# Nanobody design review: YbgC/FadM family acyl-CoA thioesterase

The target is a bacterial YbgC/FadM family acyl-CoA thioesterase.

Target sequence: MINETKVRVTYKDTDQMGVVYYGNYFTWQEIGRTELLRSLGYTYKQMEEEKVLLPVIEATCRYKHPARYDDMVLIKTRIAELSPVRIVFYYEMMNESGDILLAFGSTSHAFVNEAGRPINLKKRNPEVWEIVSQAVGKSE

Starting nanobody, numbered sequentially rather than by an antibody scheme: QLQLVESGGGLVQAGGSMRLSCAASGTIIYLITGWHRQAPGKQRELVAKIVGDYTLYDDSVKGRFTISRDNTKNTVYLQMNSLKVEDTAVYYCAAYRAFGPSEAYWGQGTQVTVSS

Here is the predicted structure of the unmutated complex.
Amino acid sequence: MINETKVRVTYKDTDQMGVVYYGNYFTWQEIGRTELLRSLGYTYKQMEEEKVLLPVIEATCRYKHPARYDDMVLIKTRIAELSPVRIVFYYEMMNESGDILLAFGSTSHAFVNEAGRPINLKKRNPEVWEIVSQAVGKSE
Amino acid sequence: QLQLVESGGGLVQAGGSMRLSCAASGTIIYLITGWHRQAPGKQRELVAKIVGDYTLYDDSVKGRFTISRDNTKNTVYLQMNSLKVEDTAVYYCAAYRAFGPSEAYWGQGTQVTVSS
Repeated sequence: MINETKVRVTYKDTDQMGVVYYGNYFTWQEIGRTELLRSLGYTYKQMEEEKVLLPVIEATCRYKHPARYDDMVLIKTRIAELSPVRIVFYYEMMNESGDILLAFGSTSHAFVNEAGRPINLKKRNPEVWEIVSQAVGKSE
Repeated sequence: QLQLVESGGGLVQAGGSMRLSCAASGTIIYLITGWHRQAPGKQRELVAKIVGDYTLYDDSVKGRFTISRDNTKNTVYLQMNSLKVEDTAVYYCAAYRAFGPSEAYWGQGTQVTVSS
């Protein structure tokens, strides 16, 4: 499964050179994974209510072409890896037509409880585990 | 809107078997799907549910009923074996998301009558 979401670049997203701040791409990654999870039937808020947290362990982004004020950026998000204790999202930020790659990257997350201790999602939330497992995308 | 249509109900003798089907109008792969039943004068109760490899059965039907799902046909099945008179009810198909009670999609129901 690949989730697609579009965002418009605003002035607050750009630096003095008129290009999007390199750190803003991590905000776009957050938007992408949030919308992917929402399309599966739940949100980060609902996960917190069920005492399942997804702290980011690692985030990466590689920049190929700049994004600029008033561009429409297409955010493509998929689940690249999944285990009972860990999830990895993969992101591609594209131009609006989807034919030019602007940036790509990944985020790795652990599943933890409210005390910050690792949990096994398959055992603790088997219905969520099955839904997320069915959404895992292929890598190229 | 997702629509669910049950079929396969009817009259069957005790000890017999019956298979119910629920056809969905759209994709169900990311939904929890299942069967509920309502006997006359009683509240609707869960019979079985399925998502991926996870299944859950009410204790009263364990070993006799088997839920299955074909995601490519968007169809949920309930195989009912060793039927008892107390299994007589209207059987409803349901589909819903993993979290939150919010909206569930329900079928119109199919009558199952088990005669002694």

All structures here are models, and every effect on binding is an estimate that no experiment has tested.

## F to W at position 99

Mutating F to W at position 99, in CDR3, leaves predicted affinity about the same as that of the starting design, the initial reference. F99 rests against the target's Y42, Q46, M47 and E50. The larger indole keeps Y42 and Q46, exchanges the other two for G41 and V128, and hydrogen bonds to the G41 backbone. These gains and losses appear to cancel, and the reference keeps F99.

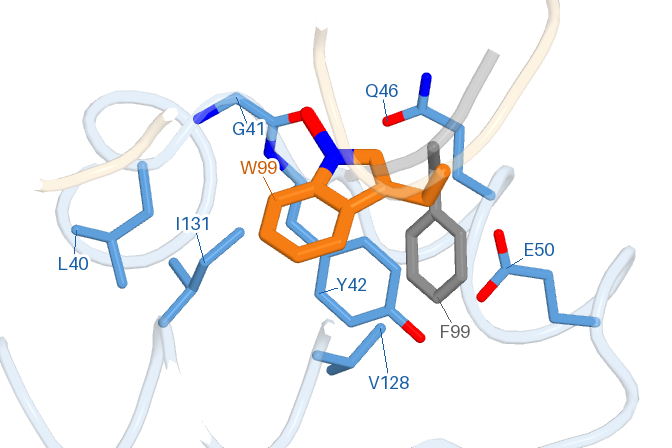
F to W at position 99, with the old side chain in gray, the new one in orange, and target residues including G41, Y42, Q46 and V128 in blue. Throughout, dashed lines are the polar contacts of just the one model drawn; the text follows the consensus of the predictions, so the two can differ.

## K to N at position 49

Predicted affinity is lower with K to N at position 49, in CDR2. In the reference, K49 forms a salt bridge with E127 on a target helix. The candidate has no reliable modeled pose, but asparagine is shorter and uncharged, so loss of that pairing is a likely cause. K49 stays.

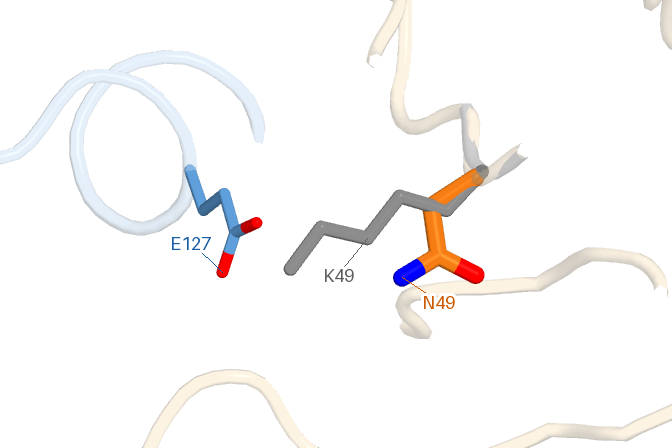
K to N at position 49, overlaid on the reference pose beside target E127.

## V to Y at position 51 and R to F at position 97

This candidate combines V to Y at position 51 with R to F at position 97, and its predicted affinity is lower. V51, in CDR2, sits against the target's E127, E130 and I131, while R97, in CDR3, touches target G41. Neither new ring can be placed with confidence. Tyrosine may crowd the helix, but either mutation could be responsible, and both are dropped.

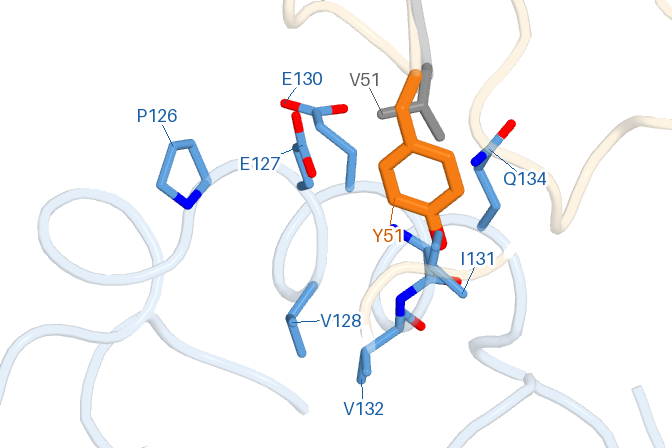
V to Y at position 51, overlaid on the reference pose near target E127, E130, I131 and Q134.

## V to A at position 51

On its own, V to A at position 51 lowers predicted affinity. Alanine lacks two of the carbons with which valine reaches the target's E127, E130 and I131. The candidate's pose is uncertain, so thinner packing against the helix in this background is only an inference. The reference is unchanged.

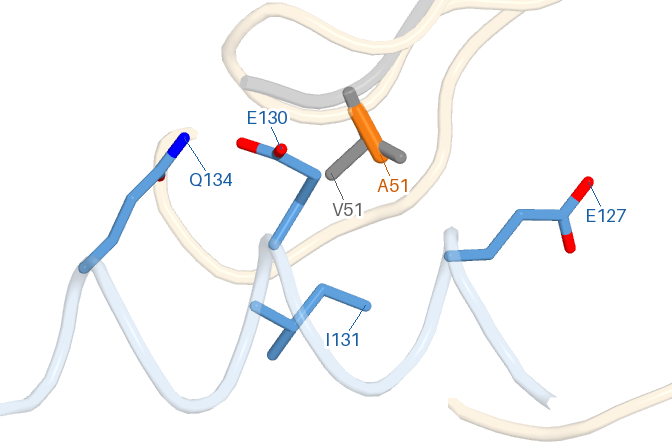
V to A at position 51, with target E127, E130, I131 and Q134.

## D to S at position 53

Predicted affinity is higher after D to S at position 53, in CDR2. The backbone of D53 hydrogen bonds to target E130, but this holds two negatively charged side chains close together. Serine preserves the backbone bond and adds a hydrogen bond of its own to E130. Replacing a repulsive neighbor with a small, neutral donor plausibly explains the gain. This candidate becomes the reference.

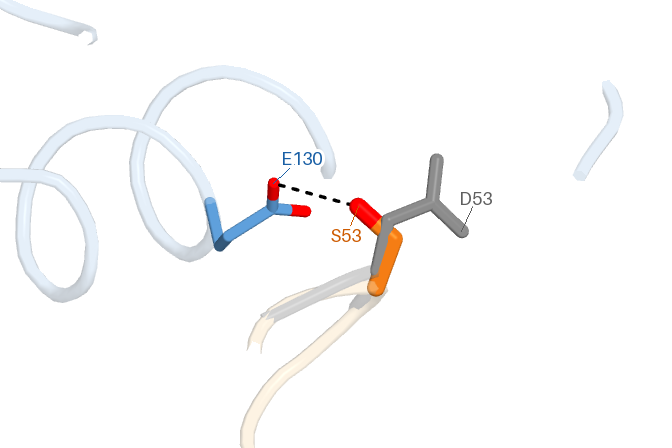
D to S at position 53, beside target E130.

## L to K at position 56

Adding L to K at position 56, also in CDR2, raises predicted affinity. Neither leucine nor lysine makes a consistent contact with the target, so the contacts do not explain the result. A longer-range attraction to the target's acidic E127 and E130 is possible but speculative. K56 joins S53 in the reference.

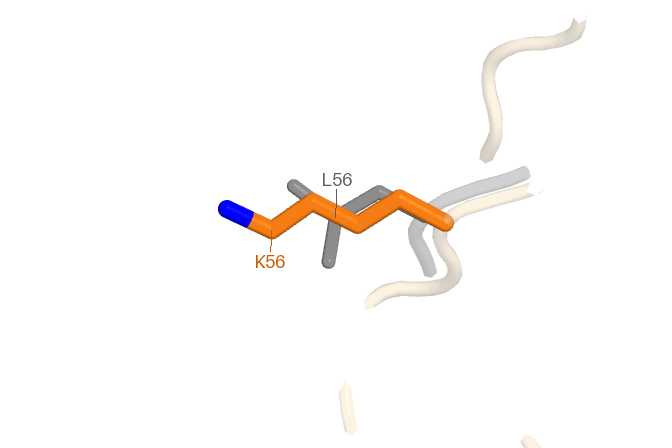
L to K at position 56, with no target residue close enough to be drawn.

## F to G at position 99

The candidate with F to G at position 99 has higher predicted affinity. In the current reference, the phenyl ring lies against the target's Y42, Q46 and E50. Glycine gives up that packing and makes a backbone-to-backbone hydrogen bond with target G41. Meanwhile in CDR1, contact with target I131 passes from Y30 to I32.

Glycine tolerates backbone conformations that other residues disfavor, which may let CDR3 settle closer to the target loop. Together with the neutral result for tryptophan, this suggests that an aromatic ring here is dispensable. G99 is carried forward.

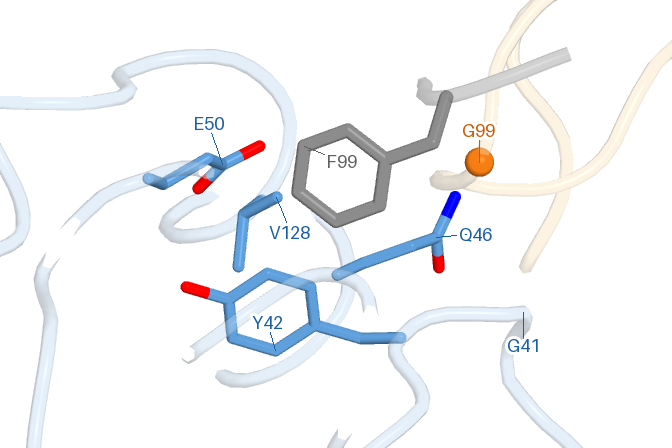
F to G at position 99, with target G41, Y42, Q46, E50 and V128.

## V to H at position 51

With V to H at position 51, predicted affinity is far lower. Valine offers a compact nonpolar surface to the target's E127, E130 and I131. The bulkier, more polar imidazole probably fits this space poorly, although there is no dependable pose to confirm it. The mutation is set aside.

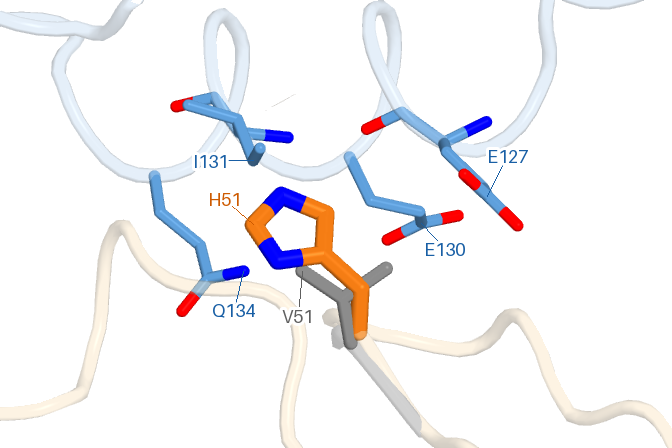
V to H at position 51, overlaid on the reference pose with target E127, E130, I131 and Q134.

## V to I at position 51 and Y to R at position 54

Pairing V to I at position 51 with Y to R at position 54 gives much lower predicted affinity. Both CDR2 positions face the same target helix, with V51 against E127, E130 and I131, and Y54 against P126, E127 and E130. The new contacts are uncertain. Isoleucine adds bulk, and arginine removes an aromatic surface, even though its charge looks suited to the glutamates. Their effects cannot be separated, and neither is kept.

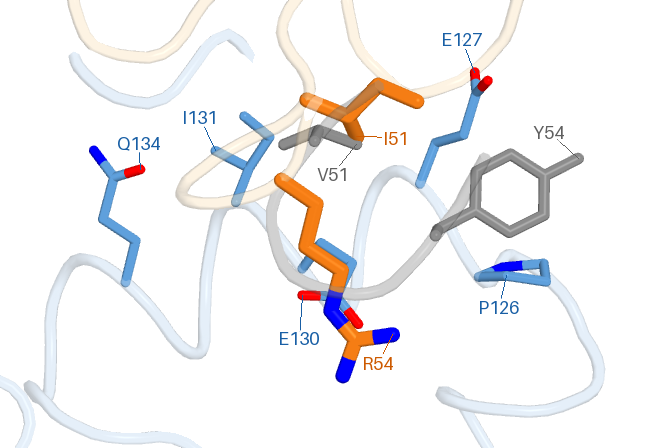
V to I at position 51 and Y to R at position 54, with target P126, E127, E130, I131 and Q134.

## V to A at position 51 and A to L at position 98

Predicted affinity is higher when V to A at position 51 comes with A to L at position 98. In CDR3, A98 touches the target's G41 and Y42 and shares a backbone-to-backbone hydrogen bond with L40. Leucine keeps all of these and extends to E127, V128 and I131, bridging the target's loop and helix. A51 only grazes E130 and I131, where valine packed against both and against E127. The binder also loses the contact of R97 and the hydrogen bond of G99 with target G41.

Because A51 alone lowers predicted affinity in an earlier background, L98 is a plausible source of the gain. However, no candidate isolates it, and the smaller residue at 51 may help accommodate the larger one at 98. Both enter the reference, alongside S53, K56 and G99.

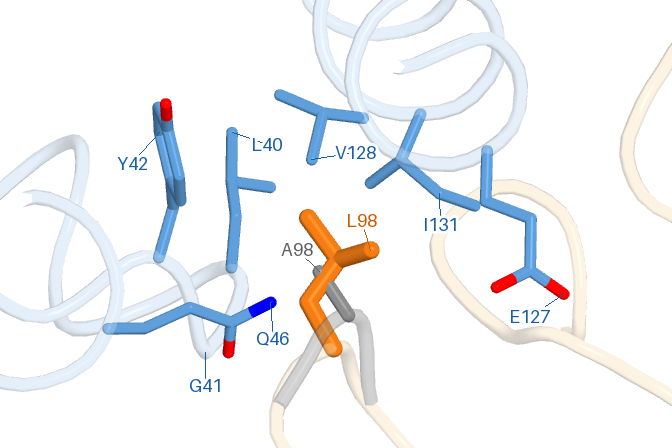
A to L at position 98, among target residues including L40, G41, Y42, E127, V128 and I131.

## L to E at position 98

Mutating L to E at position 98 sharply lowers predicted affinity. Leucine lies between the target's G41 and Y42 on one side and E127, V128 and I131 on the other. The candidate cannot be placed reliably, but glutamate would bring a negative charge into largely nonpolar surroundings and close to E127, both probably costly. L98 is retained.

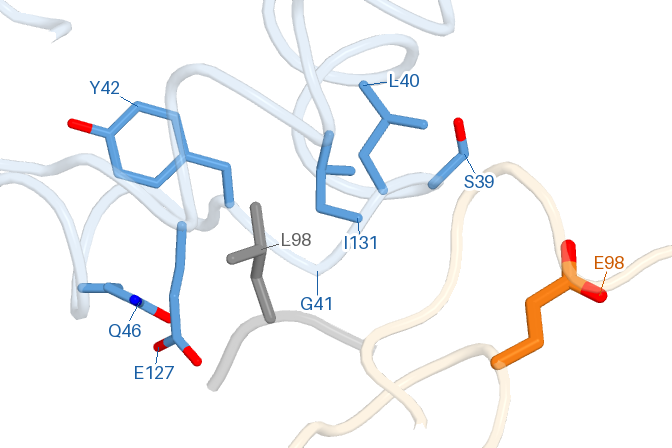
L to E at position 98, overlaid on the reference pose near target L40, G41, Y42, E127 and I131.

## I to R at position 32

Predicted affinity is far lower for I to R at position 32, in CDR1. I32 contacts the target's E127 and I131. Arginine could in principle pair with the glutamate, but no trustworthy pose supports this, and the binder's K49 already fills that role. A long, charged side chain more likely disrupts the nonpolar packing. The reference keeps I32.

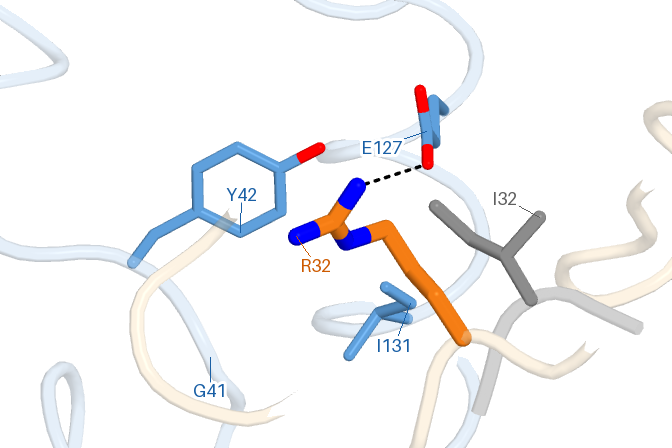
I to R at position 32, with target G41, Y42, E127 and I131.

## I to N at position 32

The mutation I to N at position 32 also leaves predicted affinity much lower. Its contacts are unresolved, but asparagine is neutral and near isoleucine in size, so charge and length cannot account for both results at this position. The shared problem is probably the loss of hydrophobic surface against target I131 and the aliphatic part of E127. I32 again stays.

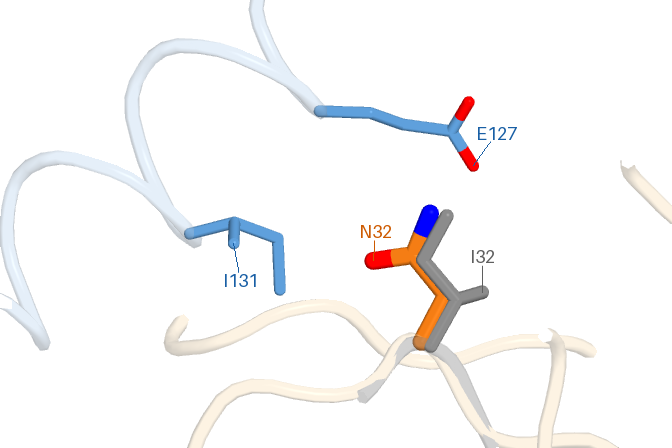
I to N at position 32, overlaid on the reference pose with target E127 and I131.

## L to F at position 98

A large drop in predicted affinity follows L to F at position 98. Phenylalanine is hydrophobic too, yet the candidate has no convincing pose. Its broad, rigid ring may not fit where leucine tucks among the target's Y42, V128 and I131, which suggests that shape matters here as well as polarity. The reference keeps L98.

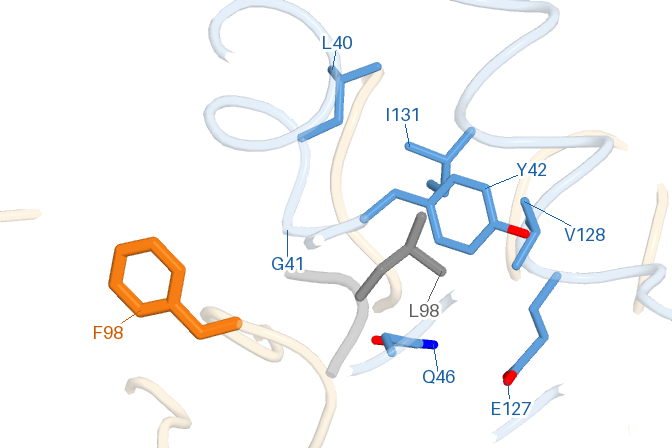
L to F at position 98, overlaid on the reference pose near target G41, Y42, E127, V128 and I131.

## Y to L at position 30

Predicted affinity is essentially unchanged by Y to L at position 30, in CDR1. Leucine meets the same target residues as tyrosine, namely M1, L40, Q134 and A135, and the binder's A51 gains firmer contact with target I131. The ring and hydroxyl seem unnecessary as long as this patch is covered. With no clear gain, Y30 remains.

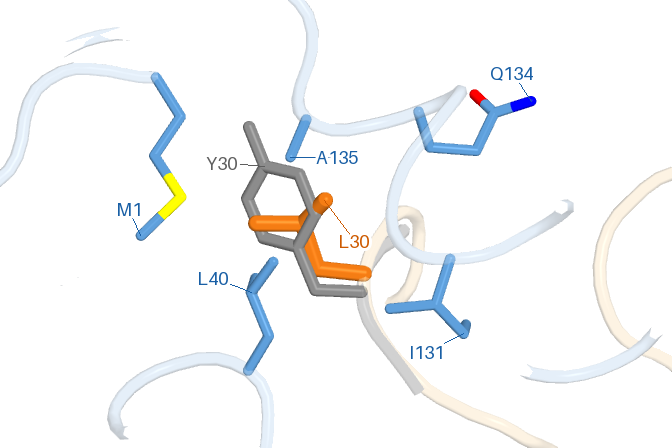
Y to L at position 30, with target M1, L40, I131, Q134 and A135.

## The final design

The best design of the series carries V to A at position 51, D to S at position 53, L to K at position 56, A to L at position 98 and F to G at position 99. Its predicted affinity is far higher than that of the starting nanobody, and its interface is modeled with confidence.

Final sequence: QLQLVESGGGLVQAGGSMRLSCAASGTIIYLITGWHRQAPGKQRELVAKIAGSYTKYDDSVKGRFTISRDNTKNTVYLQMNSLKVEDTAVYYCAAYRLGGPSEAYWGQGTQVTVSS

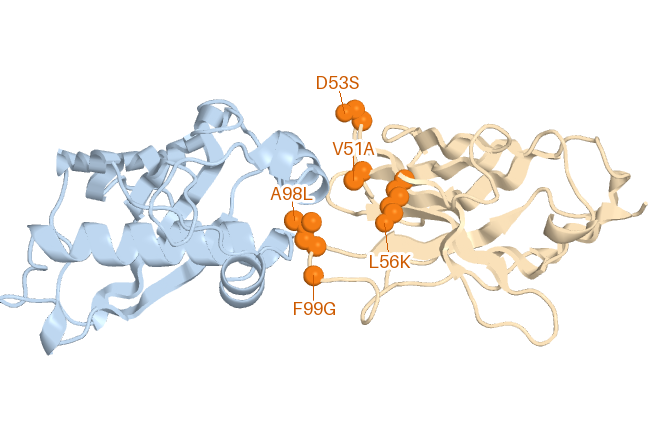
The final complex, with the target in pale blue, the binder in pale orange and the side chains that differ from the start as orange spheres.

## What this target wants from a binder

The predictions favor medium-sized aliphatic side chains against target I131. The binder's I32 and L98 supply them, with L98 also reaching the target loop at G41 and Y42. Position 30 covers a neighboring patch and accepts tyrosine or leucine.

Along the acidic face of the target helix, the favored binder residues are K49 for the salt bridge to E127 and a small, neutral donor at 53 for E130. Y54 adds packing, though its contribution is not isolated, and K56 is favored without a steady contact. Position 51 is best kept small, with valine preferred alongside A98 and alanine working alongside L98.

In CDR3, the models favor glycine over phenylalanine at 99, within a loop held by hydrogen bonds. In the final design, R97 bonds to the backbone of target S39, the L98 backbone to that of target L40, and the G99 backbone to target Q46.

The predictions argue against polar or charged residues at 32, glutamate or phenylalanine at 98, rings at 51, a negative charge at 53 and removal of the lysine at 49.